# Mutating a nanobody against an EthD domain-containing protein

The target was an EthD domain-containing protein.

Target sequence: MVRAIVLYEQEPDAARYEQHVELCRKVPGGTFRHGKIFGAPMGEPPYRHYAEWEWPDMDAFKAAARSEEFMATGKDAMEMGGKLSVMFADVA

Starting nanobody, numbered sequentially rather than by an antibody scheme: QLQLVESGGGLVQAGGSMRLSCAASGTSDVSPNGWHRQAPGKQRELVAKIDDDGTKYDDSVKGRFTISRDNTKNTVYLQMNSLKVEDTAVYYCAAFTIGEYWGFYWGQGTQVTVSS

Predicted starting complex, target first:
Amino acid sequence: MVRAIVLYEQEPDAARYEQHVELCRKVPGGTFRHGKIFGAPMGEPPYRHYAEWEWPDMDAFKAAARSEEFMATGKDAMEMGGKLSVMFADVA
Amino acid sequence: QLQLVESGGGLVQAGGSMRLSCAASGTSDVSPNGWHRQAPGKQRELVAKIDDDGTKYDDSVKGRFTISRDNTKNTVYLQMNSLKVEDTAVYYCAAFTIGEYWGFYWGQGTQVTVSS
Repeated sequence: MVRAIVLYEQEPDAARYEQHVELCRKVPGGTFRHGKIFGAPMGEPPYRHYAEWEWPDMDAFKAAARSEEFMATGKDAMEMGGKLSVMFADVA
Repeated sequence: QLQLVESGGGLVQAGGSMRLSCAASGTSDVSPNGWHRQAPGKQRELVAKIDDDGTKYDDSVKGRFTISRDNTKNTVYLQMNSLKVEDTAVYYCAAFTIGEYWGFYWGQGTQVTVSS
């Protein structure tokens, strides 16, 4: 199982983010999920919003990573702005 | 291994001009393609981008700022003219790349301060 994990340090503008989500849902071969980070055990959470894609294997991820749809999400994230971090995980 | 290094920031009087540069270094063929800024107490925002679809500017800088790229130096520039106090911010170079190394990459930023 492969995940792309996106963490936002600031809550994105709701209307603008909704447009971004529509692009994210078009990425092939995987499932897109997102939501607000609502808290941490102590103090303020360092991230305010969470997003992920999940693919069944590395081949599905690599195919998606080359797609125009995944490119479009990256280009749109650059336009939207904000402080975001992207990570890829191999999940058992 | 990829580093984005901004240069050219500093202090400038209102109405003045300044040119920022951002060079990519390392073994990767990743080219910088955008500038963002963050003013004190504000969210980081897009200033300008340049990619295969062309250029895009934030409305607050249109007609004053110009993004350009030198492919021979793997460098992106931001020419800032008619600077205003409101342009005071840390300016960050950005790169988005696809293929083997999909990702967002940020420089460490360069301070631009516009005095009245």

All structures and binding outcomes described here were computed, and none should be taken as an experimental measurement.

## Design 1: D51E

Asp51, in the binder's CDR2 loop, had no stable contact with the target, and D51E lengthened it by one methylene group. The predicted effect on binding was unfavorable. The variant could not be placed on the target with confidence. Since the charge was unchanged, the loop may have needed the shorter side chain, but the contacts offered no explanation.

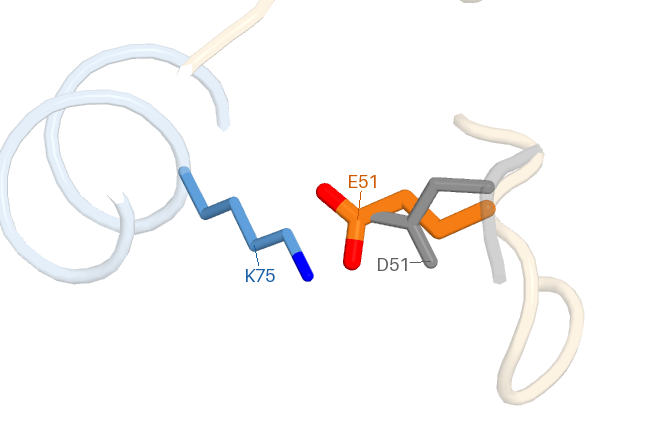
D51E overlaid on the earlier design's pose, with the old side chain in gray, the new one in orange and target Lys75 in blue. Dashes in these pictures mark polar contacts in a single prediction; the text follows the consensus of the predictions, so the two can differ.

## Design 2: F104L

F104L replaced a CDR3 ring that lay against target Gly74, Ala77 and Met78 in a helix and Leu84 in a strand. With leucine in place, the binder was predicted to roughly match the best design so far, still the starting sequence. Leu104 kept only the Met78 contact, which suggested that a smaller hydrophobic group could suffice here. The mutation was not carried forward.

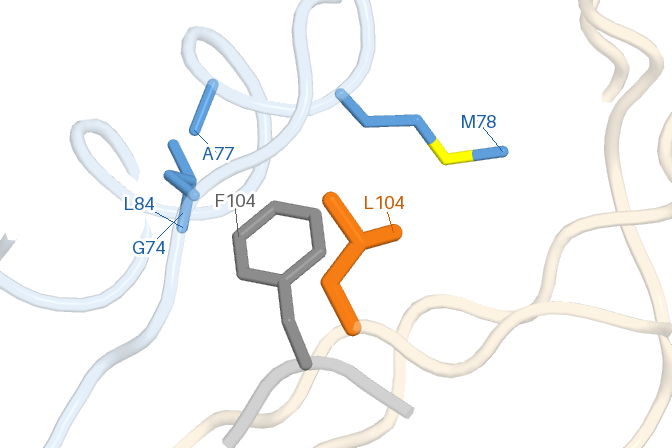
F104L beside target Gly74, Ala77, Met78 and Leu84.

## Design 3: K56T and F104Y

K56T removed a CDR2 lysine that formed a salt bridge with target Glu79, while F104Y added a hydroxyl to the ring touching target Gly74, Ala77, Met78 and Leu84. This variant's computed binding was weaker than that of the best design so far. No reliable complex emerged. Losing a charge pair or burying a polar group could each have been costly, and the two were not separated.

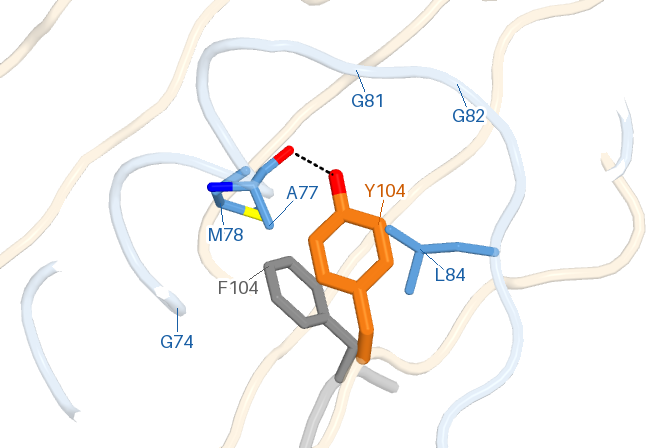
F104Y among target Gly74, Ala77, Met78, Gly81, Gly82 and Leu84.

## Design 4: K49H and A95G

K49H changed a CDR2 lysine that rested against target Met78 and paired with Glu79, and A95G trimmed a CDR3 alanine that grazed Met78. Together they weakened predicted binding, and the binder's position became uncertain. Histidine is shorter than lysine and mostly neutral, so it probably could not keep the salt bridge. Glycine may also have loosened the base of CDR3.

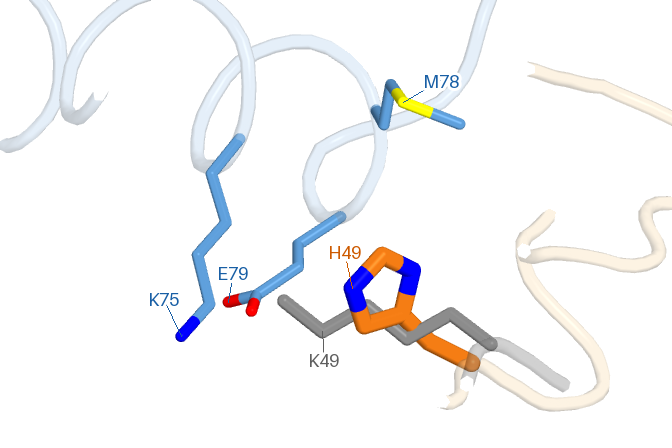
K49H near target Lys75, Met78 and Glu79.

## Design 5: W102I

Trp102 in CDR3 spanned the target's helical Phe70 and Gly74 and its strand residues Val86 and Phe88. W102I exchanged that broad ring system for a compact, branched side chain. The predicted effect was strongly favorable, and this became the best design so far.

Ile102 kept Phe70 and Phe88, gave up Gly74 and Val86, and reached target Ala65. Nearby, binder Ile98 gained contact with target Arg66. The smaller hydrophobic group probably fitted better between helix and strand, letting the loop settle. All subsequent designs were built on a sequence carrying W102I.

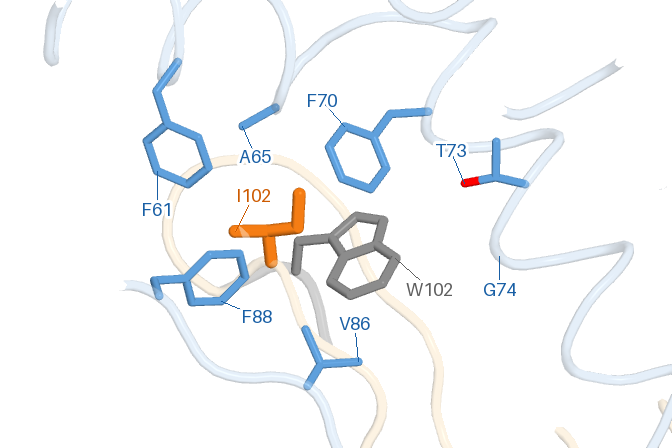
W102I with surrounding target residues, including Phe61, Ala65, Phe70, Val86 and Phe88.

## Design 6: S31Y and N33R

S31Y and N33R enlarged two CDR1 residues. Ser31 had no consistent target contact, and Asn33 only brushed target Met78. With both in place, the binder appeared in the predictions to be about level with the best design so far.

Tyr31 and Arg33 made only glancing contacts, with target Met71 and Met78 respectively. Elsewhere, binder Pro32 met target Lys75, Ile98 met Phe70, and Ile102 met Phe61. Added contacts thus did not guarantee a better prediction, and the pair was set aside.

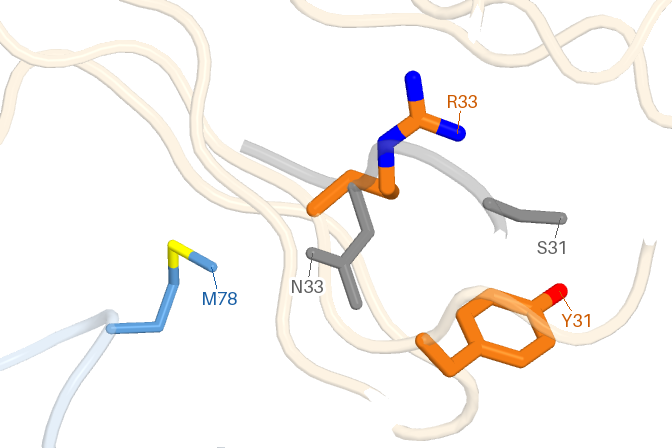
S31Y and N33R, shown with target Met78.

## Design 7: F96G

F96G deleted a CDR3 side chain that covered target Phe70, Met71 and Gly74. Modelled binding for this variant was far weaker than for the best design so far, and no dependable arrangement was found. A helical glycine such as Gly74 leaves a flat patch that a ring can cover. The mutation likely sacrificed that fit while making the loop more flexible.

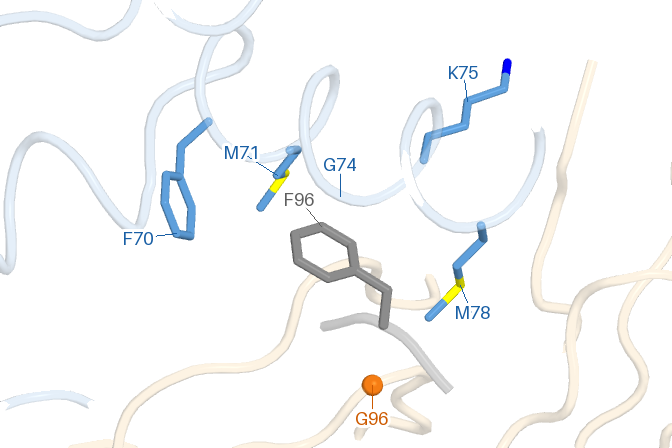
F96G facing target Phe70, Met71, Gly74, Lys75 and Met78.

## Design 8: D52Y and A94V

D52Y replaced a CDR2 aspartate that formed a salt bridge with target Lys75, and A94V enlarged a CDR3 alanine sitting against target Met78. The pair greatly weakened predicted binding and left the interface unresolved. Tyrosine could not supply the negative charge, and valine may have crowded Met78, but neither mutation was tested alone.

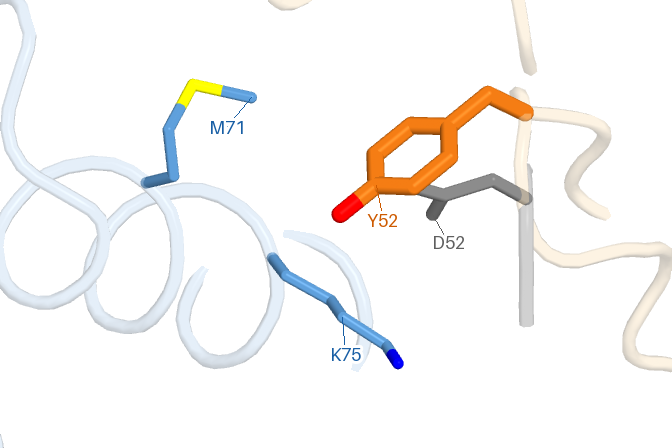
D52Y near target Met71 and Lys75.

## Design 9: G34R

Gly34 in CDR1 lay just within reach of target Met78, and G34R gave it a long, charged side chain. The computed effect was strongly unfavorable. There was no trustworthy complex to inspect, but arginine probably lacked room beside Met78.

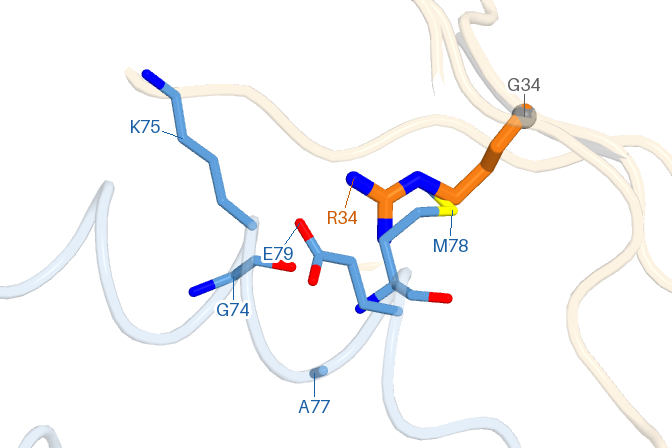
G34R overlaid on the earlier design's pose, with target Gly74, Lys75, Ala77, Met78 and Glu79.

## Design 10: D52Q and K56H

D52Q and K56H altered two CDR2 residues that formed salt bridges, Asp52 with target Lys75 and Lys56 with target Glu79. With these mutations, the binder was predicted to fall far short of the best design so far. Its placement was uncertain. Both replacements can form hydrogen bonds, so the result hinted that polarity was no substitute for charge at one or both sites.

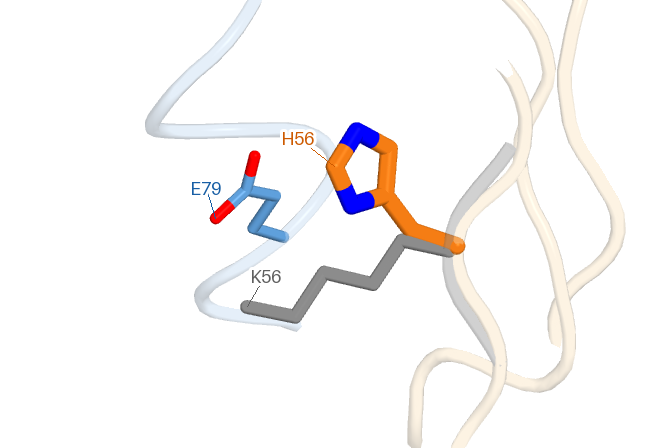
K56H overlaid on the earlier design's pose, next to target Glu79.

## Design 11: D51E and F104M

D51E lengthened the CDR2 aspartate that now lightly touched target Lys75. F104M put a flexible chain in place of the CDR3 ring contacting target Ala77, Met78 and Leu84. This variant's expected binding was much weaker than that of the best design so far, with no well-defined complex. D51E had been unfavorable alone in the starting sequence and may have been so again, leaving methionine's share unknown.

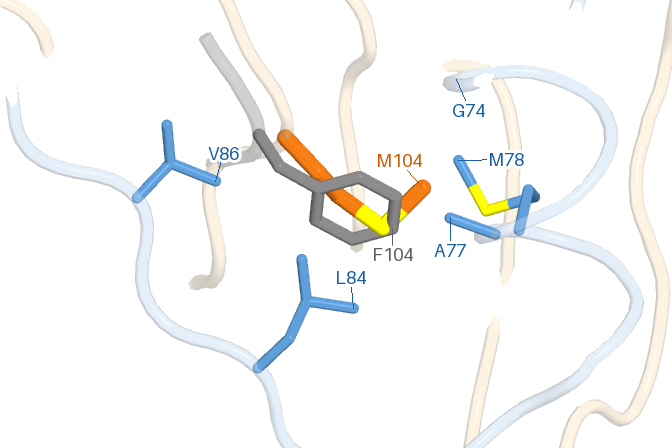
F104M overlaid on the earlier design's pose, among target Gly74, Ala77, Met78, Leu84 and Val86.

## Design 12: G34V

G34V placed a short, branched hydrophobic group on the CDR1 glycine that skimmed target Met78. It sharply weakened predicted binding.

Val34 did press against Met78, and binder Phe104 gained target Gly74 and Val86. However, binder His36 and Lys49 lost their packing against Met78, and Leu46 lost target Glu79. Valine seemed to act as a wedge, making its own contact at its neighbors' expense. Together with G34R, this suggested that glycine's value lay in the space it left.

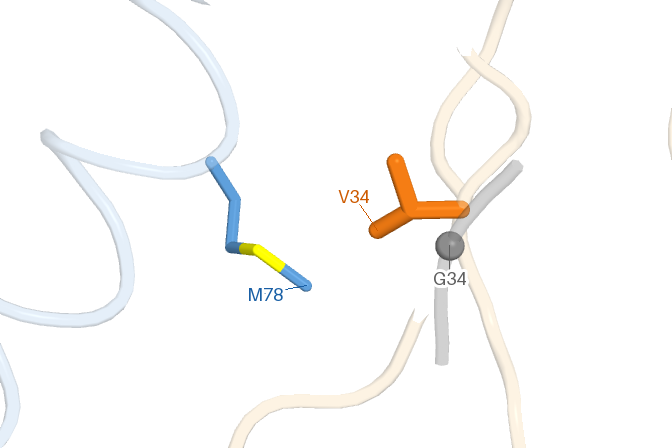
G34V beside target Met78.

## Design 13: I102Y

I102Y put an aromatic ring back at the CDR3 position where isoleucine touched target Ala65, Phe70 and Phe88. The modelled effect on binding was highly unfavorable, and no convincing interface formed. Like the original tryptophan, tyrosine may have been too bulky, and its hydroxyl was probably ill suited to these nonpolar surroundings.

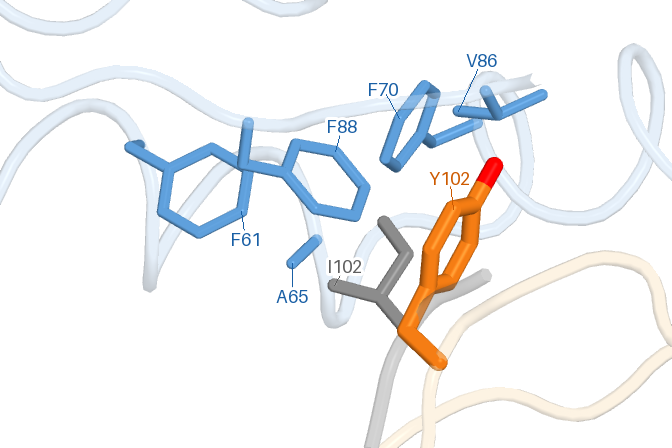
I102Y among target Phe61, Ala65, Phe70, Val86 and Phe88.

## Design 14: D53T and I102H

D53T removed a CDR2 charge paired with target Lys75, while I102H introduced a polar ring where isoleucine met target Ala65, Phe70 and Phe88. Carrying both, the binder was predicted to trail the best design so far by a wide margin. It could not be positioned reliably. Histidine's result was consistent with those of other rings at position 102, although the loss of the aspartate was an equally plausible cause.

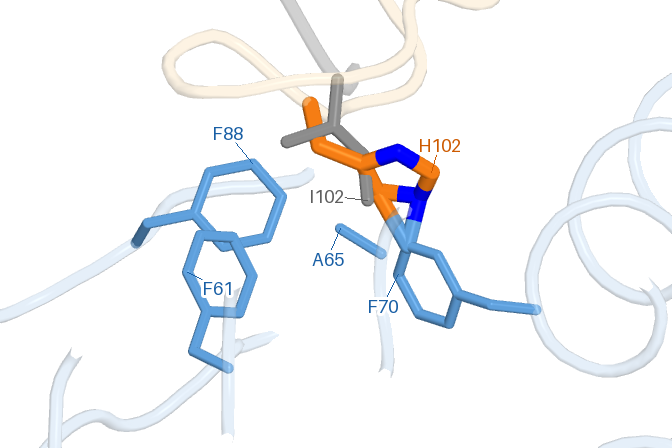
I102H with target Phe61, Ala65, Phe70 and Phe88.

## Design 15: D53Y

D53Y changed only Asp53, which shared target Lys75 with its CDR2 neighbor Asp52. Predicted binding for this variant was far below that of the best design so far, and its bound geometry was unclear. Asp52 apparently could not compensate, though tyrosine's bulk may have mattered as well as the missing charge.

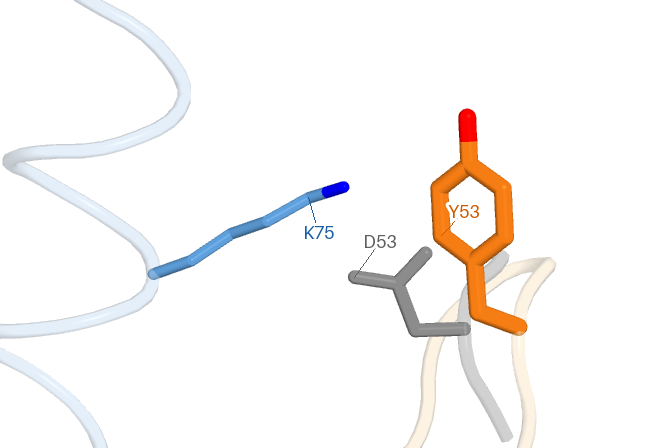
D53Y overlaid on the earlier design's pose, near target Lys75.

## Design 16: I98Y

I98Y enlarged a CDR3 isoleucine that leaned on target Arg66 and Met71. The mutation weakened computed binding. Tyr98 kept Met71 but lost Arg66, while Gln43 in the binder's framework gained a hydrogen bond to target Gln10. The ring probably fitted this helical surface less well, and the new bond apparently did not make up the difference.

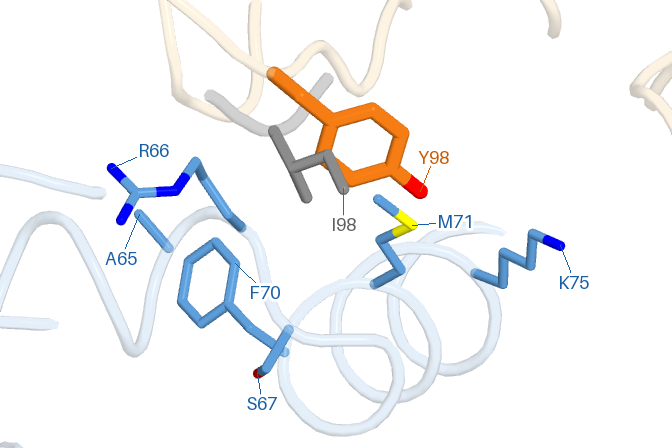
I98Y with nearby target residues, including Ala65, Arg66, Phe70 and Met71.

## Design 17: N33R and T97S

N33R lengthened the CDR1 asparagine that brushed target Met78, and T97S removed a methyl group from a CDR3 residue with no lasting target contact. The predicted effect was favorable, and both mutations were kept.

Arg33 still only grazed Met78, and Ser97 made no steady contact. Instead, binder Ile98 gained target Phe70 and Ile102 gained target Phe61, suggesting an indirect adjustment of CDR3. Those same gains had appeared in design 6, which also contained N33R, without improvement. The contacts therefore did not fully explain the result, and neither mutation could be credited alone.

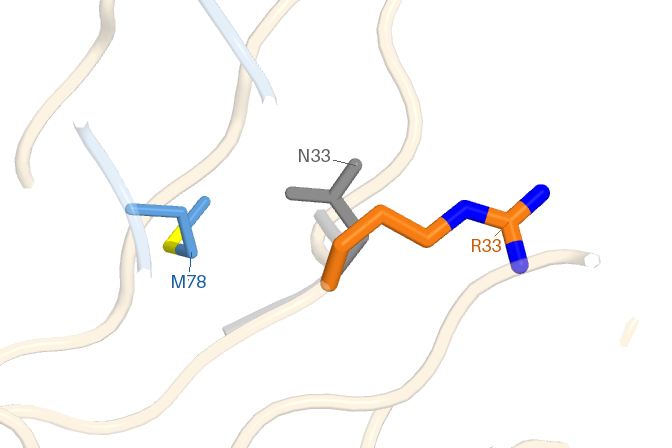
N33R beside target Met78.

## The resulting nanobody: N33R, T97S and W102I

Design 17 was the best overall, with a confidently modelled interface and far better predicted binding than the starting nanobody.

Final sequence: QLQLVESGGGLVQAGGSMRLSCAASGTSDVSPRGWHRQAPGKQRELVAKIDDDGTKYDDSVKGRFTISRDNTKNTVYLQMNSLKVEDTAVYYCAAFSIGEYIGFYWGQGTQVTVSS

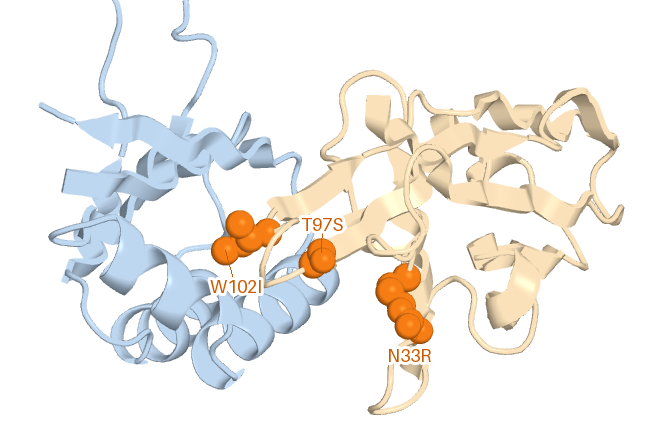
The whole final complex, with the target in pale blue, the binder in pale orange and the side chains changed by N33R, T97S and W102I as orange spheres.

## What the predictions favored against this target

The predictions favored a hydrophobic CDR3 with side chains sized to their sites. Isoleucine at binder position 102, facing target Phe61, Ala65, Phe70 and Phe88, did far better than tryptophan or tyrosine. Isoleucine also did better than tyrosine at 98, whereas position 96 favored keeping its phenylalanine over target Met71 and Gly74. Position 104 accepted phenylalanine or leucine, at least in the starting sequence.

Target Met78 appeared to need room. Binder His36, Lys49, Ala94 and Phe104 surrounded it, and position 34 was best left as glycine. Beside this patch, the favored CDR2 matched the target's charges, with Asp52 and Asp53 facing Lys75, and Lys49 and Lys56 facing Glu79. Every design that altered one of these four fared worse, although only Asp53 was changed in isolation.

Hydrogen bonds to the target's backbone completed the modelled interface, linking binder His36 to Met78, Arg44 to Gly82, Gly99 to Ala65 and Trp106 to Leu84. These binder positions were never mutated, so their importance remained untested. Arg33 and Ser97 were favored as a pair despite having little direct contact.

The predictions argued against aromatic rings at 98 and 102, added bulk at 34, stripping the side chain from 96, lengthening Asp51 and neutralizing the CDR2 salt bridges.